How does a binder grip a surface that mixes long charged side chains, small nonpolar patches and exposed backbone? That is the problem posed by this site on the F subunit of a vacuolar H+-transporting two-sector ATPase from Betaproteobacteria. The binder is a nanobody, numbered sequentially along its chain.

Target: MTGPVYIGDEISAAGWRLTGVRVSTPGPGRETEAFASARGRASLVLVSAAVAARIDAAALSTAAGALTPLMLVLPDPQGEVETPGLAGRLRTQLGLEG

Starting nanobody: DVQLVESGGGLVQAGGSLGLSCAASGTISSENVMGWYRQAPGKQREMVATSGTDGSTKYADSAKGRFTISRDNAKNTVYLQMNSLKPEDTAVYYCNYEEIIDGLYGNSYWGQGTQVTVSS

Modelled complex:
């Protein structure tokens, strides 16, 4: 599978959908499964800090030790929502102009 | 894109039973996970039970042995039979639909919730 996948809550996911990135918004307790599915389906897995905190430590450790796919934990969306706006920060993080 | 209609909540005495139902409509993925979550006042929303189109099921420890999840794939409907209810089961119960596209867990959708109140 190609391209990035973003895993986060509904608020942060709305901005990512606008960029065309595939989005996963797991319910509470489903984070590790969503992470595992994304790792099998993406070259880059972008994970919100809030979701990353709820993923099994063993799964994160395995991902950190693997060469692929790349994993990037993104900053807390609360701070981002208060300043430049979510869509703008997403485009900046991905290098997109929109 | 996906709409969820919940029913079956209400008031019941401790030790009693309730059945919940949730029907999904809209753009339904051929593979998905549907399930029930609950949120009591002052607590975070927690998983109760889930059922995948592949027949997989999961239960929270608090639900095992008392609650049974089932689904009708033809109707895109999930059911939760709750038996031996306790006051601590009191919560708003939310239906969740989680799409699976090419093996990827994608967007999830939530119902408006149905109140379950267990009195002693």
């Amino acid at each position: 599978m190609t391209g990035p996948v973003y895993i986060g809550d509904e608020i942060s996911a709305a901005g990512w959908r606008l960029t065309g990135v595939r989005v996963s918004t797991p319910g509470p307790g489903r984070e590790t499964e969503a992470f595992a599915s994304a790792r099998g389906r993406a070259s880059l897995v972008l994970v919100s800090a809030a979701v990353a905190a709820r993923i099994d430590a063993a799964a994160l450790s395995t991902a950190a030790g693997a060469l692929t796919p790349l994993m990037l934990v993104l900053p807390d969306p609360q701070g981002e929502v208060e300043t430049p706006g979510l869509a703008g920060r997403l485009r900046t993080q991905l290098g997109l102009e929109g | 894109d996906v709409q969820l209609v919940e029913s079956g909540g209400g008031l019941v005495q401790a030790g009693g039973s309730l059945g919940l139902s949730c029907a999904a409509s809209g753009t339904i993925s051929s593979e998905n996970v549907m399930g029930w979550y609950r949120q009591a006042p002052g607590k975070q929303r927690e998983m109760v039970a889930t059922s995948g189109t592949d027949g997989s099921t999961k239960y929270a420890d608090s639900a095992k042995g008392r609650f049974t999840i089932s689904r009708d794939n033809a109707k895109n409907t999930v059911y939760l039979q709750m038996n031996s209810l306790k006051p601590e089961d009191t919560a708003v119960y939310y239906c969740n639909y989680e799409e699976i596209i090419d093996g990827l867990y994608g967007n999830s959708y939530w119902g408006q919730g149905t109140q379950v109140t267990v009195s002693s």

All structures and binding changes here are computed, not measured. Each mutant is made from, and compared with, the best design so far, called the working design.

Problem: Does K58Q, in CDR2, reduce the binder's hold on the target?

Solution: No, the predicted hold becomes firmer. Lys58 forms a salt bridge with target Glu33, whereas Gln58 hydrogen-bonds to target Arg30. Removing a positive charge near that arginine may help. This mutant becomes the working design.

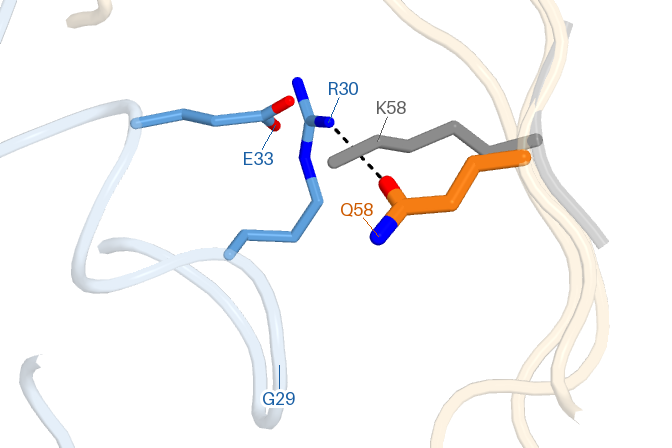
K58Q, with the old side chain in gray, the new one in orange, and target Gly29, Arg30 and Glu33 in blue. Only one of the repeated predictions is pictured each time, with dashes for its possible hydrogen bonds; the text goes by what most predictions agree on, which may be fewer bonds.

Problem: Compared with the working design, does T50W in CDR2 improve binding?

Solution: No, predicted binding declines sharply. Thr50 only grazes target Arg30, and Trp50 lies against it, but binder Gln58 loses its hydrogen bond to that arginine. The ring and the glutamine may compete for it. The substitution is dropped.

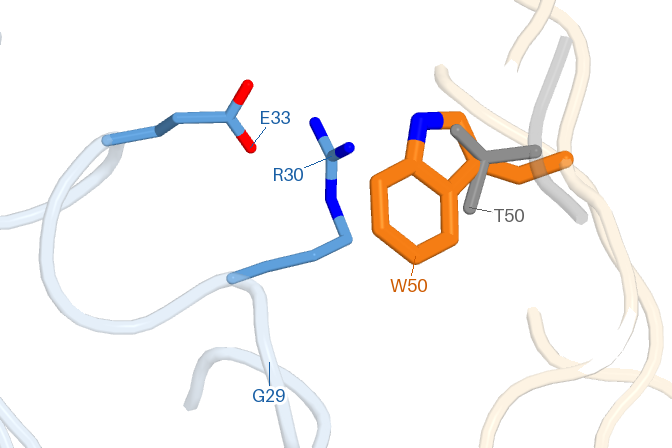
T50W beside target Gly29, Arg30 and Glu33.

Problem: Do T50W and Q58K in CDR2, with N107D and S108N in CDR3, leave binding intact?

Solution: Yes, and they are predicted to improve it. Trp50 rests against target Arg30 and Glu33, while Lys58 regains the Glu33 salt bridge and bonds to the backbone of target Gly29. Asn108 makes fewer bonds to target Thr25 than serine does but reaches Arg30, as binder Tyr37 and Asn96 now do. Asp107 trades a hydrogen bond with target Arg17 for a seemingly unfavorable place near the target's negative Glu10. No single substitution can be credited from this mutant, and all four enter the working design.

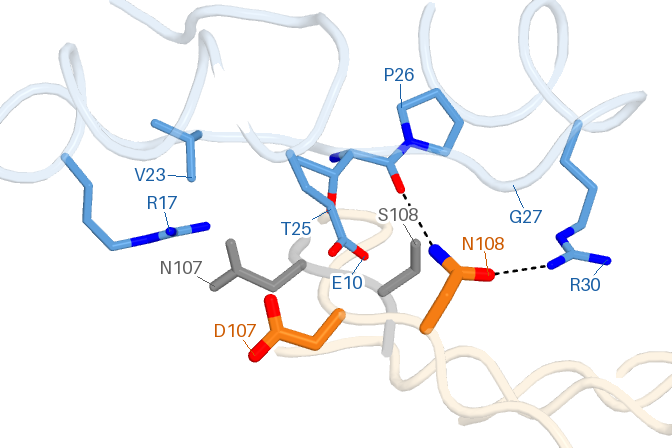
S108N and N107D with target Glu10, Arg17, Thr25 and Arg30.

Problem: Does N108S alone loosen the hold?

Solution: Yes, the modelled hold is greatly reduced. Serine recovers the extra bonds to target Thr25, but target Arg30 loses its hydrogen bonds to binder positions 108, 37 and 96. The longer asparagine appears to support that network, and it stays.

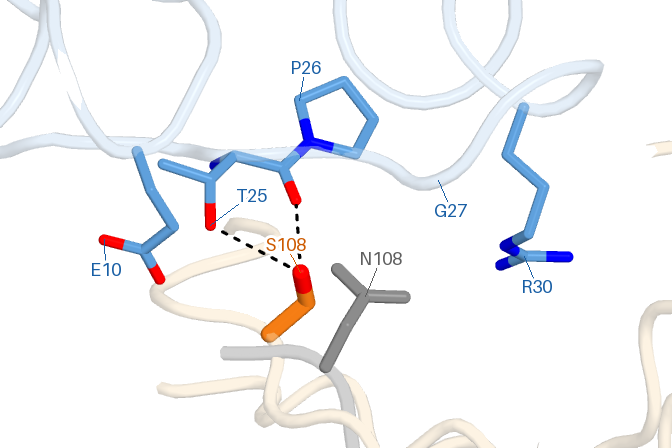
N108S near target Thr25, Pro26, Gly27 and Arg30.

Problem: Does D102H, in CDR3, give better binding than the working design?

Solution: No, computed binding declines. Both residues bond to target Arg41 through their backbone, though binder Tyr105 loses contact with target Ser37. The contacts explain little, but a negative charge may suit the nearby arginine. Asp102 is kept.

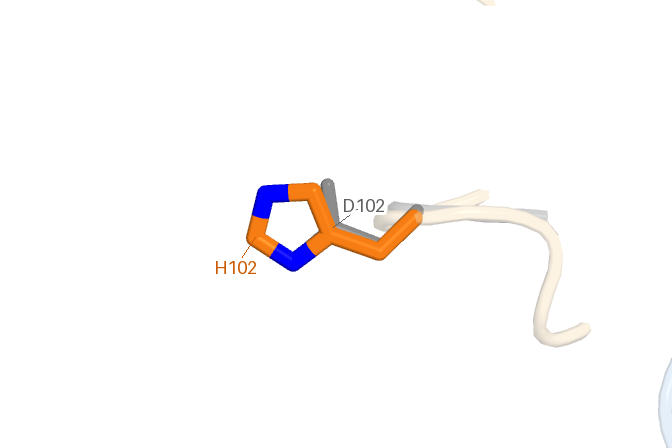
D102H, with no target residue close enough to be drawn.

Problem: Is binding left intact by S29T in CDR1 together with W50T, D107N and N108S?

Solution: No, predicted binding is badly impaired. Binder position 29 has no stable contact either way. Thr50 gives up tryptophan's packing against target Arg30 and Glu33, and Arg30 loses its bonds to binder positions 37, 96 and 108. Renewed bonds from Asn107 to target Arg17 and from Ser108 to target Thr25 apparently cannot compensate. The working design stands.

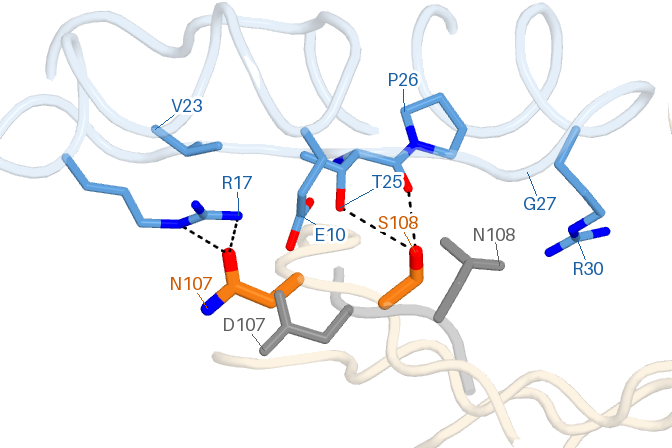
N108S and D107N with target Glu10, Arg17, Thr25 and Arg30.

Problem: Does E98D, in CDR3, weaken the hold on the target?

Solution: Yes, the predicted hold is reduced. Aspartate keeps glutamate's contact with target Pro26 and its bond to the Gly27 backbone, but loses the packing and salt bridge with target Arg30. The charge is unchanged, so shorter reach is the likely cause. Glu98 remains.

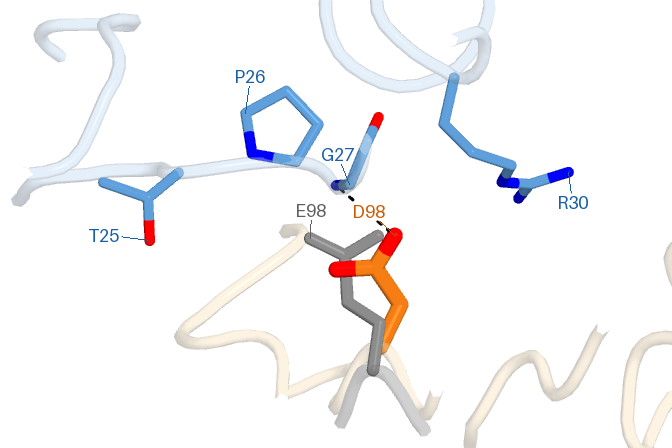
E98D beside target Pro26, Gly27 and Arg30.

Problem: Set against the working design, does N96I in CDR3 improve binding?

Solution: No, modelled binding falls steeply. Asn96 hydrogen-bonds to target Arg30, which isoleucine hardly reaches, and binder Tyr105 loses packing against target Glu33 and Ser37. A branched hydrocarbon seems a poor replacement for a small amide here, and it is not kept.

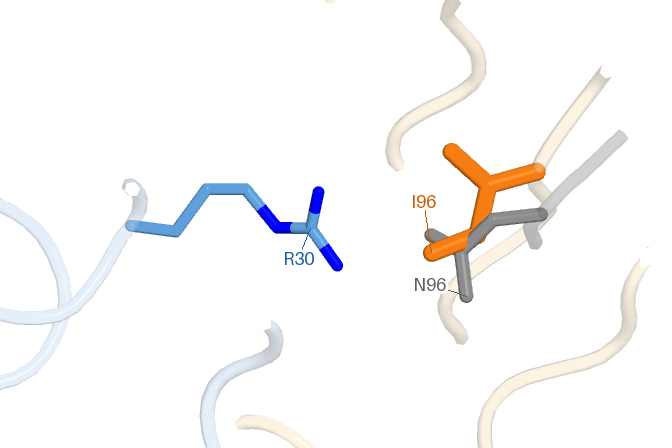
N96I and target Arg30.

Problem: Does N96Y leave binding intact?

Solution: No, it severely impairs predicted binding. Tyrosine lies against target Gly27 and Arg30 and bonds to the Gly27 backbone, but the hydrogen bonds from binder positions 96 and 37 to Arg30 disappear. Despite the added contacts, its bulk may disturb the polar arrangement around the arginine. Asn96 stays.

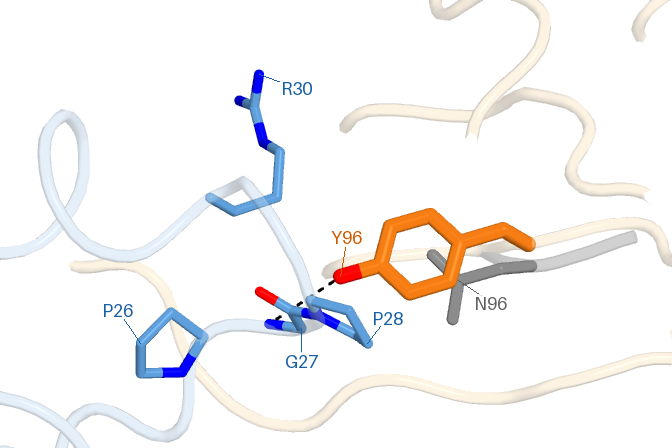
N96Y with target Pro26, Gly27, Pro28 and Arg30.

Problem: Does V33N in CDR1, combined with N96F, Y105Q and D107N in CDR3, reduce the hold?

Solution: Yes, the computed hold is much reduced. Binder Val33, Asn96 and Tyr105 all engage target Arg30, whereas Asn33 and Phe96 merely brush it. Gln105 keeps the backbone bonds to target Ser24 and Thr25, but its packing shrinks to target Ala34 alone. Asn107 scarcely meets the target. The loss cannot be pinned on one substitution, and none is adopted.

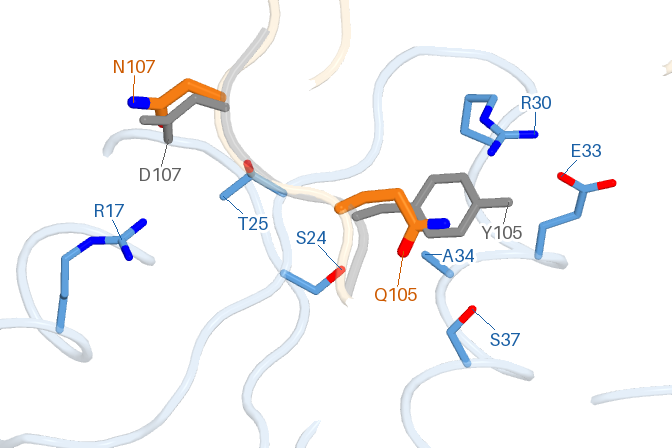
Y105Q and D107N with target Arg17, Ser24, Thr25, Arg30 and Ala34.

Problem: Does the mutant with W50T, L104I, D107N and N108S bind better than the working design?

Solution: No, predicted binding declines. In CDR3, Ile104 keeps leucine's contacts with target Val5, Arg22 and Ala38 and adds Thr2 and Arg41. Asn107 regains target Arg17, but Thr50 and Ser108 again surrender contacts with target Arg30. The decline is milder than when the same three reversions accompany S29T, which hints that isoleucine is tolerated, though it is not tested alone. Nothing carries forward.

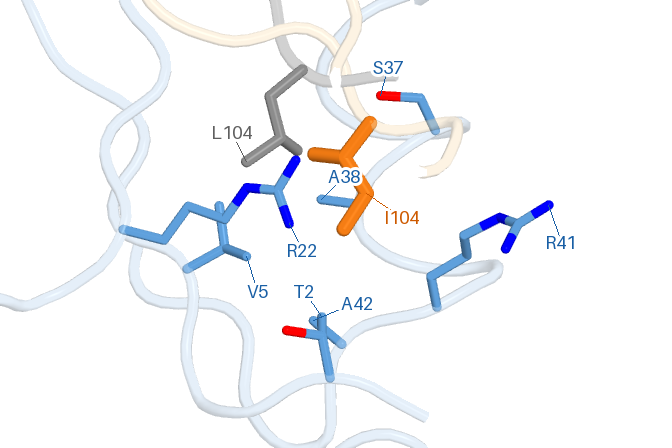
L104I among target Thr2, Val5, Arg22, Ala38 and Arg41.

Problem: Does binding stay intact with Y105R?

Solution: No, modelled binding is heavily impaired. Tyrosine's packing against target Pro26 and Arg30 is lost, along with its backbone bond to target Thr25. Arginine also brings a positive charge close to Arg30, so repulsion probably contributes. The mutant is set aside.

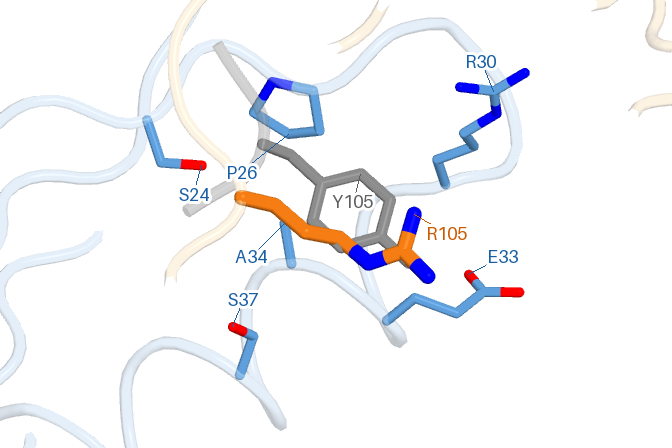
Y105R with target Pro26, Arg30, Glu33, Ala34 and Ser37.

Problem: Does N96P lessen the binder's hold?

Solution: Yes, the predicted hold is far weaker. Proline loses the bond to target Arg30 and finds no lasting contact, while binder Trp110 comes away from target Pro28. Lacking a backbone NH, proline may also distort the base of CDR3. Asn96 is retained.

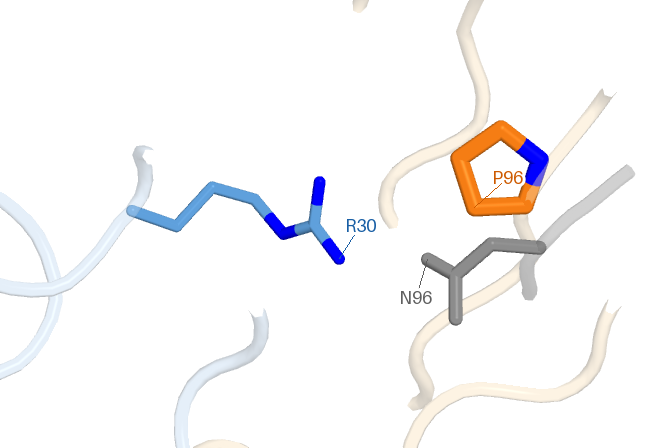
N96P and target Arg30.

Problem: Relative to the working design, does E98T improve binding?

Solution: No, computed binding drops a long way. Threonine can hydrogen-bond to target Arg30, but it forfeits the salt bridge and the contacts with target Pro26 and Gly27. Together with E98D, this suggests that both length and charge matter. Glu98 stays.

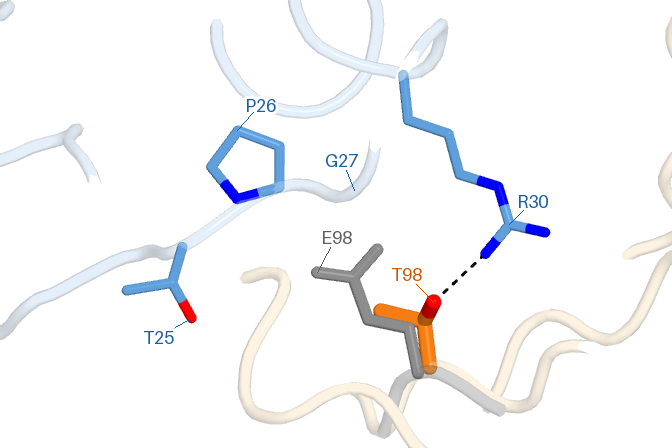
E98T beside target Pro26, Gly27 and Arg30.

Problem: Does G103I, in CDR3, leave binding intact?

Solution: No, it greatly impairs predicted binding. Glycine's backbone bond to target Ser37 gives way to packing against Ser37 and Arg41. Binder Asp102 loses its backbone bond to Arg41 but gains salt bridges with target Arg22 and Arg41. These exchanges do not readily explain so large a loss, and the loop may need glycine's flexibility. Gly103 is kept.

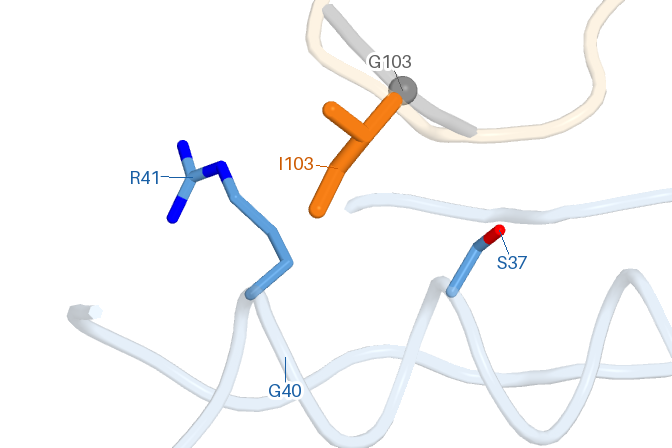
G103I with target Ser37, Gly40 and Arg41.

Problem: Does L104Q reduce how well the binder holds on?

Solution: Yes, the expected hold is greatly reduced. Leu104 sits against target Val5, Arg22 and Ala38. The mutant cannot be placed reliably on the target, so its contacts are unknown, but a polar amide plausibly suits this largely nonpolar patch poorly. Leu104 remains.

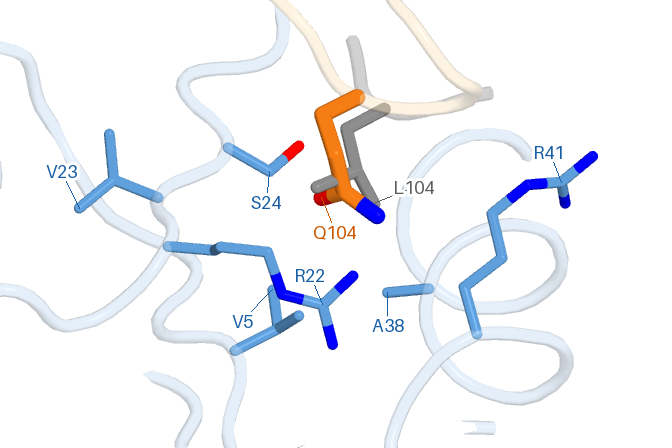
L104Q laid onto the earlier design's pose, with target Val5, Arg22, Ala38 and Arg41.

Problem: Compared with the working design, does Y105D improve binding?

Solution: Yes, predicted binding improves. Aspartate keeps the backbone bonds to target Ser24 and Thr25 and the contacts with Pro26 and Ala34. It gives up tyrosine's other packing and forms a salt bridge with target Arg30, which loses its hydrogen bonds to binder Tyr37 and Asn96. Given the opposite result with arginine, complementary charge is the likely benefit. The substitution joins the working design.

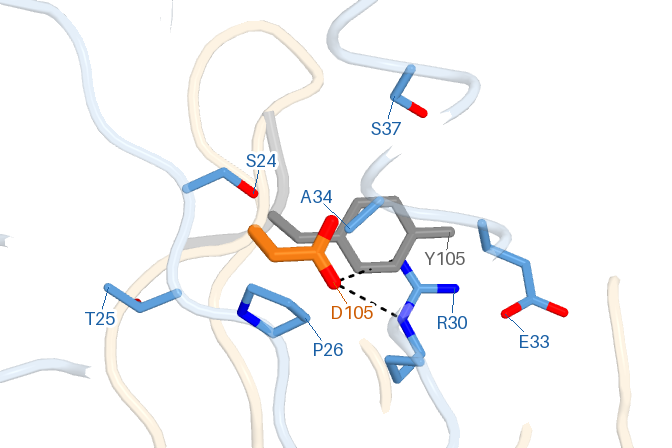
Y105D with target Ser24, Thr25, Pro26, Arg30 and Ala34.

The best design overall therefore carries T50W, Y105D, N107D and S108N, with Lys58 restored. It is predicted to bind far better than the starting nanobody, and its interface is modelled with confidence.

Final nanobody: DVQLVESGGGLVQAGGSLGLSCAASGTISSENVMGWYRQAPGKQREMVAWSGTDGSTKYADSAKGRFTISRDNAKNTVYLQMNSLKPEDTAVYYCNYEEIIDGLDGDNYWGQGTQVTVSS

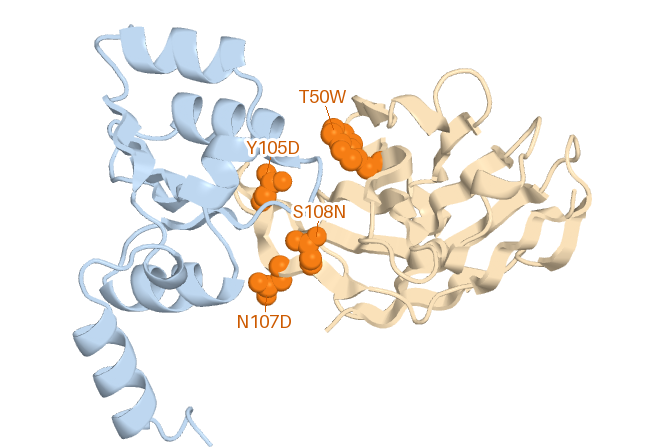
The final complex, with the target in pale blue, the binder in pale orange and the side chains that differ from the start as orange spheres.

Above all, the predictions favor a binder that surrounds target Arg30. Binder Glu98 and Asp105 supply salt bridges, while Val33 and Trp50 lie against the arginine. Trp50 depends on its setting: it hurts when added to the Gln58 design, yet belongs to a favored combination with Lys58, Asp107 and Asn108. Of that group, only Asn108 is shown to matter by a single reversion, and Asp107 remains close to a like charge on the target.

Elsewhere in CDR3, the predictions favor a nonpolar side chain at 104 against target Val5 and Ala38, glycine at 103, aspartate at 102, and a backbone that hydrogen-bonds along target Ser24 and Thr25. Binder Asn96 outperforms every replacement tried, although its bond to Arg30 is absent from the final model, so its size and shape may count as well.

They disfavor positive charge at binder position 105, a shorter or neutral side chain at 98, bulky residues or proline at 96, a branched residue at 103 and a polar amide at 104. Extra contacts alone do not ensure better predicted binding: charge, reach and fit with neighboring residues appear to matter more.